Q: The target is a phage head-tail adapter protein: MKYDAVIYLITETDGQDDIGNYKPIKMKRKVYANPFTVGRAEFSAAAQKGLKPEYSFQVNTIDYASEEKAEYLGQEYDVYRTQQSGDKTTVYLTKRVANGRN

The starting nanobody, numbered sequentially, is: QVQLQESGGGLVQAGGSLRLSCAASGSTSNILVMGWYRQAPGKQRELLASINFKGRLMYADSVKDRFTISRDNAKNTVYLQINSLKPEDTAVYYCNSMVWINRYDVEHYWGQGTQVTVSS

Modelled complex:
């Protein structure tokens, strides 16, 4: 039985297509993670910044390279906050809640 | 395919400072993140600070207010400024690099370490 979640930590670098145009190259690497429930304090703090926390995941710190994006279940998220404790790092994920949306 | 060489360790009195250097060579364009670890005798190796290829930083809470990581991209070198040193900071300090070997996989490379000894 699978206990841990799988996420992909996403890195984008500059690259060129076949005709020399610059475009980001997206690299993804698989990381096993423990899903955590987003707490009420985190949800309130993020909402004040116009963010909606969707997920939080704990990974081993050695597996985290300060990536700014992650994929979970086929959907892409921004890492808006991290918290390191011991040899673990928790990443907090959001899909952006833009100011001025109706 | 990345080689790491630390330098800058030594003996220092409590309250003092050192600047550690880690020079990377080889396939350095594939470096995703470089970090500093330390290991005291009988203890596990612990992360102190890291800097990724975009310059994004991470610090262990225990050293956040005393240690500063930086990078010189032209020299492929990262530095760790370690201030207000305490006897508890005595350890071998290691440089680590996470390097992707393809679009999905990474490997870790370690330096040989540099000794920091803090006396009272």
């Amino acid at each position: 039985m699978k206990y841990d979640a799988v996420i992909y930590l996403i890195t984008e670098t500059d690259g060129q297509d076949d005709i020399g145009n610059y475009k980001p190259i997206k690299m993804k690497r698989k990381v096993y993670a423990n899903p955590f429930t987003v707490g009420r304090a985190e949800f309130s703090a993020a909402a004040q910044k116009g963010l909606k926390p969707e997920y939080s995941f704990q990974v081993n710190t050695i597996d985290y390279a300060s990536e700014e994006k992650a994929e979970y279940l086929g959907q892409e998220y921004d890492v808006y906050r991290t918290q390191q404790s011991g040899d673990k790092t928790t990443v907090y994920l959001t899909k952006r809640v833009a100011n001025g949306r109706n | 395919q990345v080689q790491l060489q630390e330098s800058g360790g030594g003996l220092v009195q409590a309250g003092g400072s050192l600047r550690l250097s880690c020079a990377a060579s080889g396939s350095t364009s594939n470096i995703l993140v470089m970090g500093w670890y330390r290991q005291a005798p009988g203890k596990q190796r612990e992360l102190l600070a890291s800097i990724n290829f975009k310059g994004r930083l991470m610090y262990a809470d225990s050293v956040k207010d005393r240690f500063t990581i930086s990078r010189d991209n032209a020299k492929n070198t990262v530095y760790l400024q370690i201030n207000s040193l305490k006897p508890e900071d005595t350890a071998v300090y290691y440089c680590n690099s996470m390097v992707w070997i393809n679009r999905y996989d990474v490997e870790h490379y370690w330096g040989q370490g540099t000794q920091v000894t803090v006396s009272s």

A: All structures and changes in binding here are computed predictions, not laboratory measurements.

Q: The first design is M58W/R103W/Y104D. In CDR2, M58 packs against target Y64. In CDR3, R103 hydrogen-bonds to the target's K26 backbone, and Y104 grazes its K28 and R29. What happens?

A: It ranks far lower than the start, with no reliable binding pose. Two bulky tryptophans may be hard to accommodate, but no single mutation can be blamed.

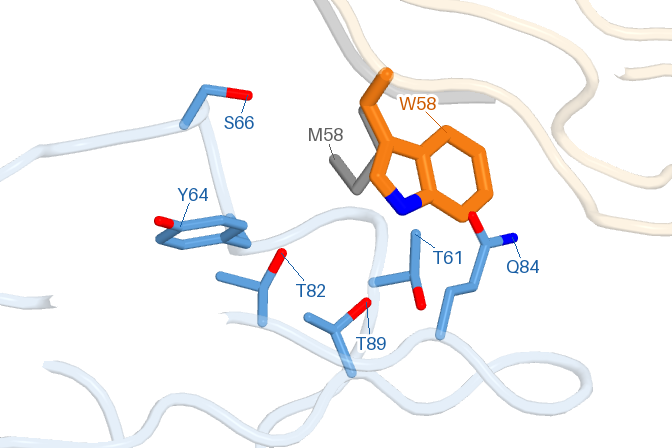
M58W overlaid on the earlier pose near target T61, Y64 and S66, with the old side chain gray, the new one orange and target residues blue. The close-ups each come from a single predicted structure, whose polar contacts are dashed; the description keeps to bonds found in a majority of the models.

Q: What about R56Q/Y104Q? Besides Y104's light contacts, this changes CDR2's R56, which lies against target S66 and E68 and forms a salt bridge with the latter.

A: This is a much poorer predicted binder than the start, and its placement is uncertain. Neutral glutamine cannot form that salt bridge, which may contribute.

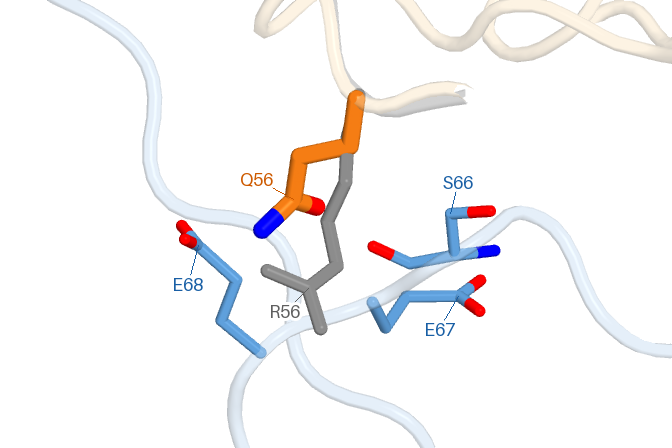
R56Q overlaid on the earlier pose beside target S66, E67 and E68.

Q: In L32I/L57R, CDR1's L32 starts against target R29 and A65, while CDR2's L57 just brushes S66. How does it fare?

A: It comes out behind the start in the prediction. I32 only skims target T11 and A65, and R57 finds no lasting partner. Isoleucine branches closer to the backbone than leucine and may fill this spot less well.

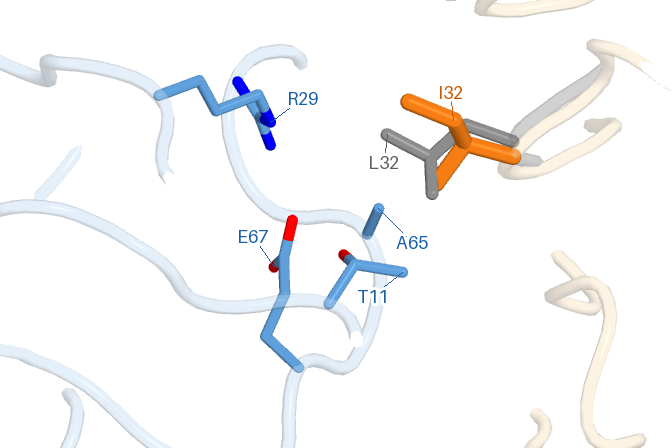
L32I near target T11, R29 and A65.

Q: And R56T/L57S/V106S? R56 pairs with target E68, while L57 and CDR3's V106 lightly touch target S66 and R29, respectively.

A: It ranks lower than the start, without a dependable pose. Three small polar replacements remove a charge and some nonpolar surface, and either loss could matter.

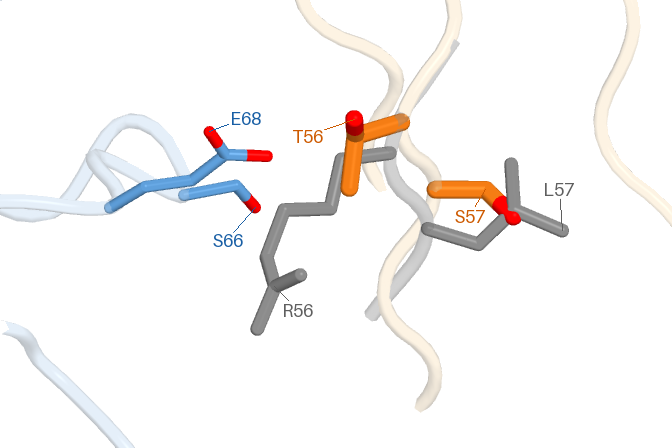
R56T/L57S beside target S66 and E68.

Q: Y104G removes the side chain that grazes target K28 and R29. What is the result?

A: It is expected to be a stronger binder than the start and becomes the current lead. G104 still grazes both residues, and the binder's L32 loses its packing on target A65, so the contacts do not explain the gain.

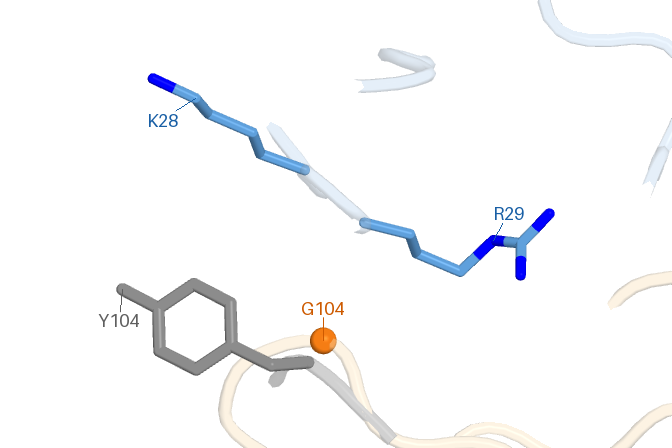
Y104G beside target K28 and R29.

Q: F53W/R56I/Y59H changes CDR2. F53 rests on target T11 and T13, R56 now packs on S66, and Y59 brushes Q84. How does it compare?

A: It falls far behind the current lead in the prediction. W53 keeps both threonine contacts, reaches target D17 and makes a backbone hydrogen bond with D18. However, I56 only skims target S66 and E68, and H59 has no steady partner. The binder's K54 also loses its hydrogen bond to target E12, and its W100 leaves target R29. Those losses may outweigh the new contacts.

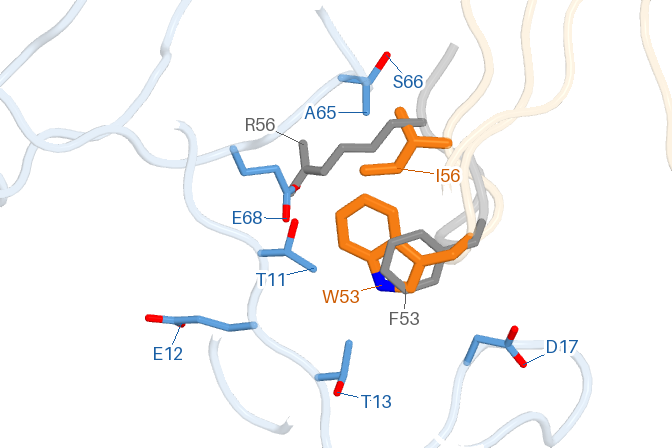
F53W/R56I near target T11, T13, D17, S66 and E68.

Q: What about V33F/R56K, where CDR1's V33 sits on target A65 and R56 on target S66?

A: The pair is a poorer predicted binder than the current lead. F33 keeps the A65 contact and K56 forms a salt bridge with target E68, so the contacts offer no clear explanation.

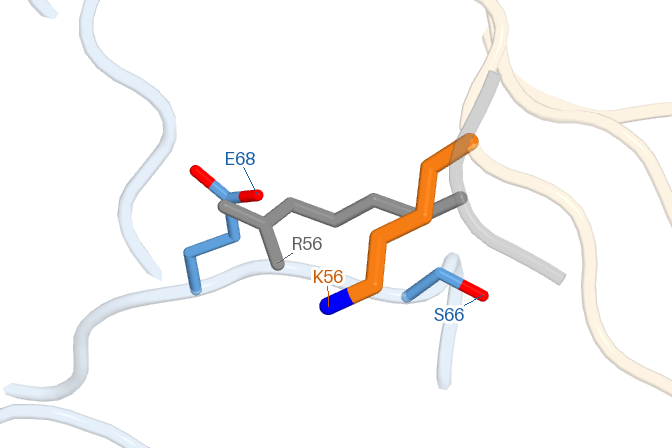
R56K beside target S66 and E68.

Q: Next is K54R/Y59D. CDR2's K54 hydrogen-bonds to the target's E12 backbone and pairs with its E68, while Y59 brushes its Q84. What changes?

A: The design ranks far lower. R54 retains the hydrogen bond but not the salt bridge, and D59 still brushes Q84. Losing a charge pair while adding an acid may suit this acidic part of the target poorly.

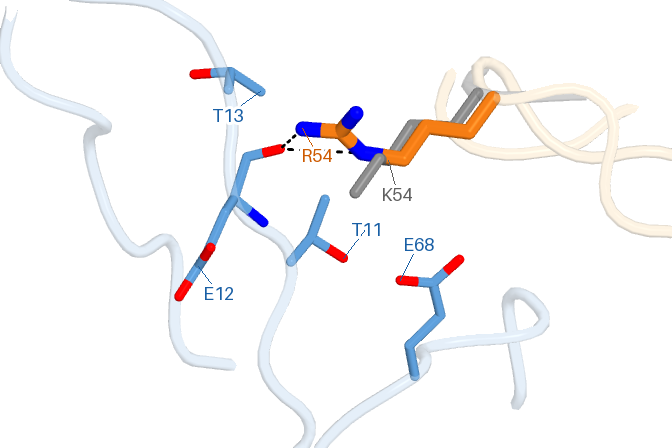
K54R near target T11, E12 and E68.

Q: How does V33F/N96M/G104V do? V33 packs on target A65, CDR3's N96 grazes I62, and G104 grazes K28 and R29.

A: It comes out ahead in the prediction, and the current lead now carries all three mutations. Each new residue keeps its predecessor's contacts. Elsewhere, the binder's L32 regains target A65 and its framework L47 makes a backbone hydrogen bond to target Q84, although its M98 leaves target R29. The added nonpolar bulk may seat the nanobody better, but the credit cannot be divided.

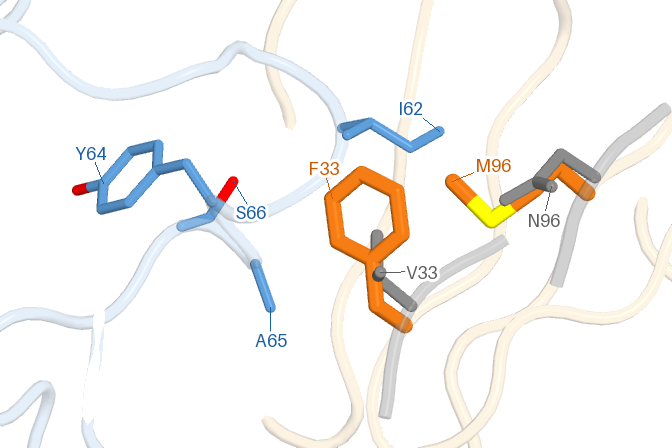
V33F/N96M near target I62, Y64 and A65.

Q: In I31R/F33K/W100Y, CDR1's I31 has no steady partner, F33 covers target A65, and CDR3's W100 lies on target M27 and R29. What follows?

A: It is expected to be a much weaker binder. R31 stays unengaged, while K33 keeps A65 and hydrogen-bonds to the target backbone at T61, I62 and Y64. Y100 holds only M27. The binder's Y37 loses its packing on target I62, and hydrogen bonds from its L47 to target Q84 and its N52 to target S66 disappear. The new bonds may not repay these losses and the cost of taking lysine out of water.

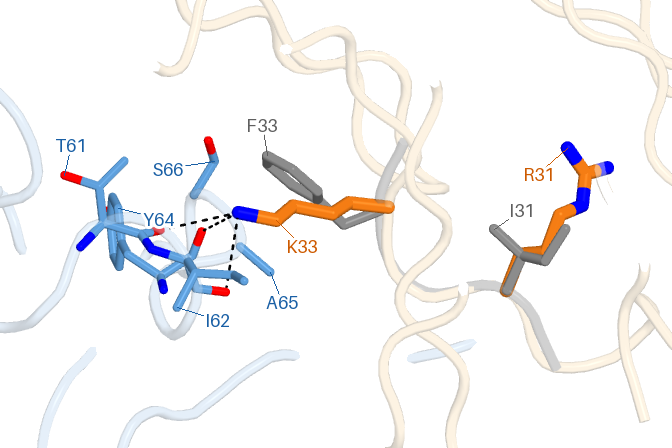
F33K/I31R near target T61, I62, Y64 and A65.

Q: V106 packs against target R29 in the current lead. What does V106Q do?

A: This one mutation makes a far poorer predicted binder, with no trustworthy pose. A compact nonpolar side chain probably fits against the arginine's hydrocarbon stem better than a longer, polar one.

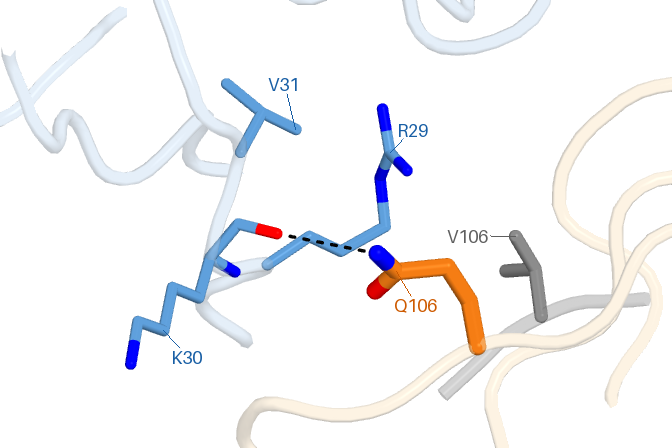
V106Q near target R29, K30 and V31.

Q: And L32I/F33Y/R103Y? L32 packs on target R29 and A65, F33 on A65, and R103 now on M27.

A: It ranks lower. Y33 keeps A65, but I32 only brushes its partners and Y103 merely grazes target K28. The binder's Y37 and W100 also lose target I62 and R29, respectively. Looser packing is a plausible cause.

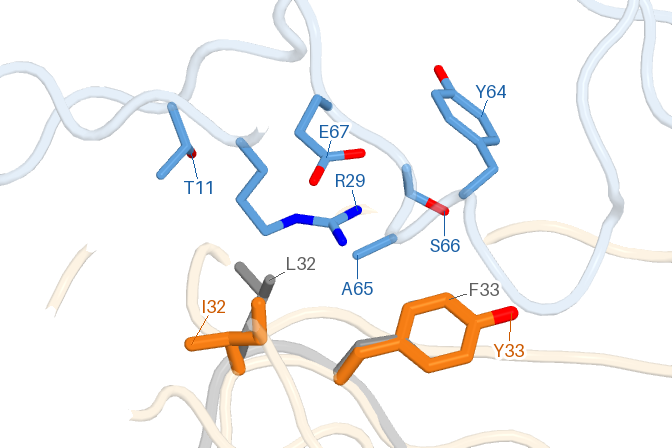
L32I/F33Y near target T11, R29 and A65.

Q: What about R56K alone? Here R56 packs on target S66 and E68 and hydrogen-bonds to the S66 and E67 backbone.

A: It ranks about level with the current lead, which stays. K56 keeps only the S66 packing, suggesting that arginine's hydrogen bonds are dispensable, at least while the positive charge remains.

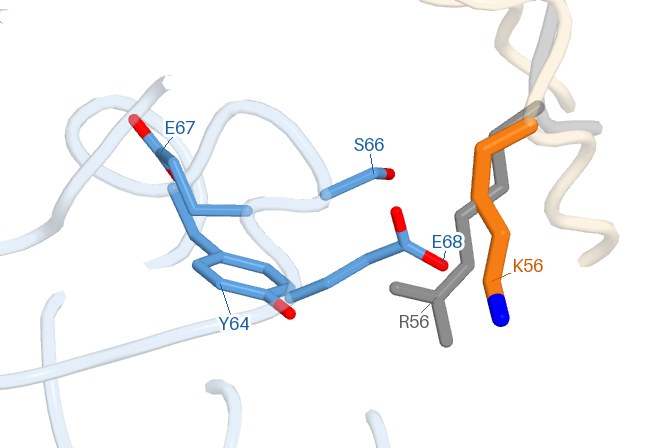
R56K beside target S66, E67 and E68.

Q: F53T replaces the ring resting on target T11 and T13. Does the prediction move?

A: Predicted binding is essentially unchanged, so the mutation is not kept. T53 only grazes T11, but the binder's L32 now packs there, perhaps making up for the ring.

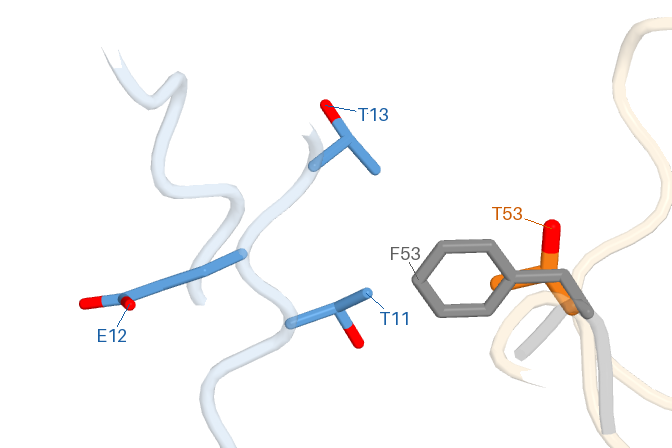
F53T near target T11, E12 and T13.

Q: In S50D/V106Y, CDR2's S50 brushes target S66 and V106 packs on target R29. How does that go?

A: It comes out far behind in the prediction, with no reliable placement. Tyrosine may be too large at 106, or aspartate may be unwelcome near the target's acidic loop.

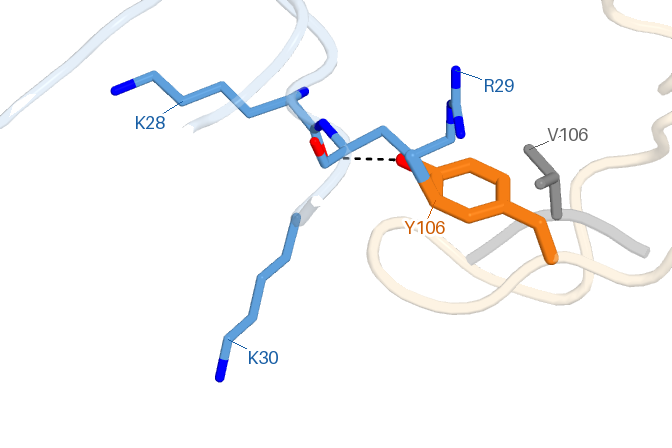
V106Y near target K28, R29 and K30.

Q: What does V104F do, given that V104 grazes target K28 and R29?

A: It ranks about the same, and valine stays. F104 makes the same light contacts, so this position seems to have room for a ring without benefiting from one.

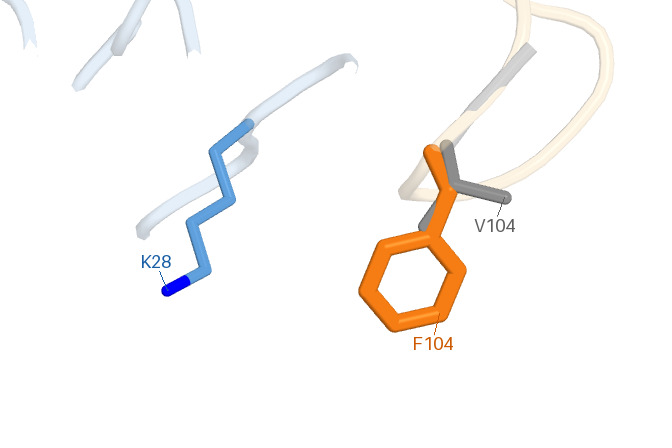
V104F beside target K28.

Q: Consider F53S/R56K. F53 rests on target T11 and T13, while R56 packs on S66 and E68 and bonds to the S66 and E67 backbone. What is the outcome?

A: It is a better predicted binder and becomes the current lead. S53 only grazes T11, but the binder's L32 and K54 both now pack on that threonine. K56 keeps S66 and forms a salt bridge with E68, while the binder's N52 loses its packing on S66. R56K alone makes little difference, so serine or the combination probably matters, perhaps by letting neighbors settle closer.

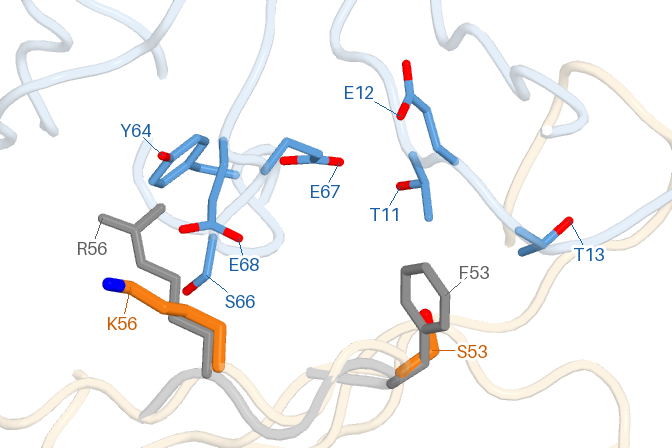
R56K/F53S near target T11, T13, S66 and E68.

Q: How about F33L/S50M/V104A? F33 covers target A65, S50 brushes S66, and V104 grazes K28 and R29.

A: It ranks far below the current lead. L33 keeps A65, M50 skims target T61 and Y64 through S66, and A104 adds a light touch on target K30. The binder's L47 loses its bond to target Q84, and its K54 comes off target T11. Methionine may crowd the interface, though the other mutations could contribute.

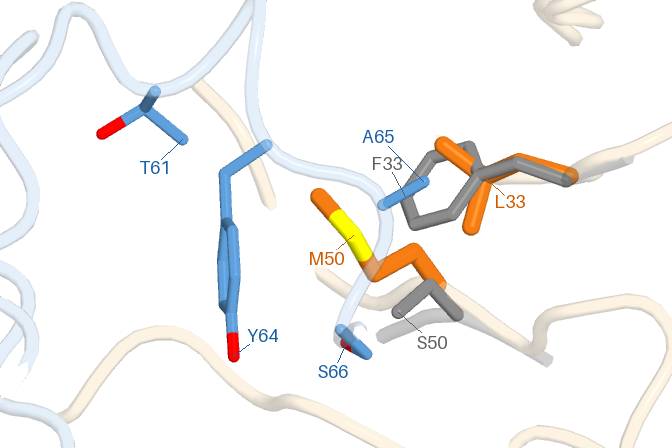
F33L/S50M near target T61, Y64, A65 and S66.

Q: In M98E/R103Y, CDR3's M98 packs on target D63 and A65, and R103 on target M27. What happens?

A: It is expected to be a much weaker binder, and its pose is uncertain. Glutamate beside D63 could bring like charges together, though R103Y may share the blame.

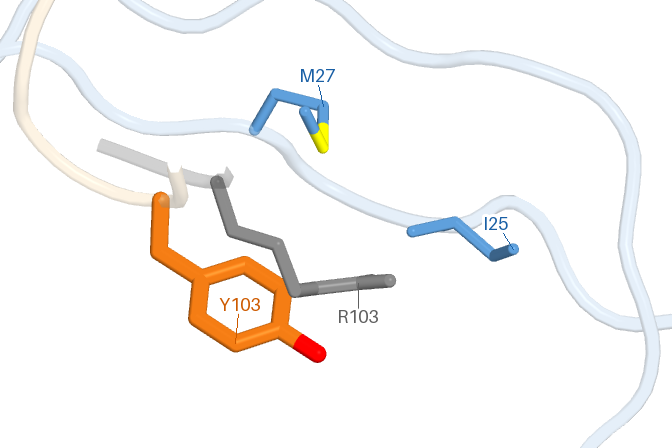
R103Y overlaid on the earlier pose near target I25 and M27.

Q: Which design is best overall?

A: The one carrying V33F/F53S/R56K/N96M/Y104V relative to the start. It is a far better predicted binder than the original, with a confidently modelled interface.

Its sequence is: QVQLQESGGGLVQAGGSLRLSCAASGSTSNILFMGWYRQAPGKQRELLASINSKGKLMYADSVKDRFTISRDNAKNTVYLQINSLKPEDTAVYYCMSMVWINRVDVEHYWGQGTQVTVSS

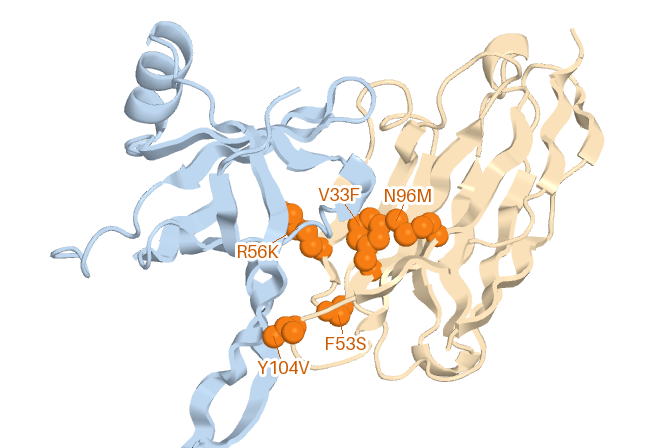
The final complex, with the target pale blue, the binder pale orange and side chains that differ from the start as orange spheres.

Q: What does this target want from a binder?

A: The predictions favor nonpolar and aromatic packing across its helix, adjoining loop and nearby strands. Binder L32, F33 and M98 surround target A65, while Y37, H108 and W110 meet target I62. Binder W100, R103 and V106 cover target M27 and R29, with compact valine preferred to glutamine at 106.

Hydrogen bonds tie binder N52 to the target's A65 and S66 backbone, K54 to its E12 backbone, and L47 to its Q84. Beside target E68, a positive side chain at binder position 56 appears favored, with lysine and a small serine at 53 the best pairing seen. Position 104 tolerates varied sizes.

The predictions argue against V106Q and, less directly because these mutations come in groups, against isoleucine at 32, neutral residues at 56, tyrosine or tryptophan at 103, and acids at 50, 59 or 98. They also discourage gaining new contacts at the expense of established packing and backbone hydrogen bonds.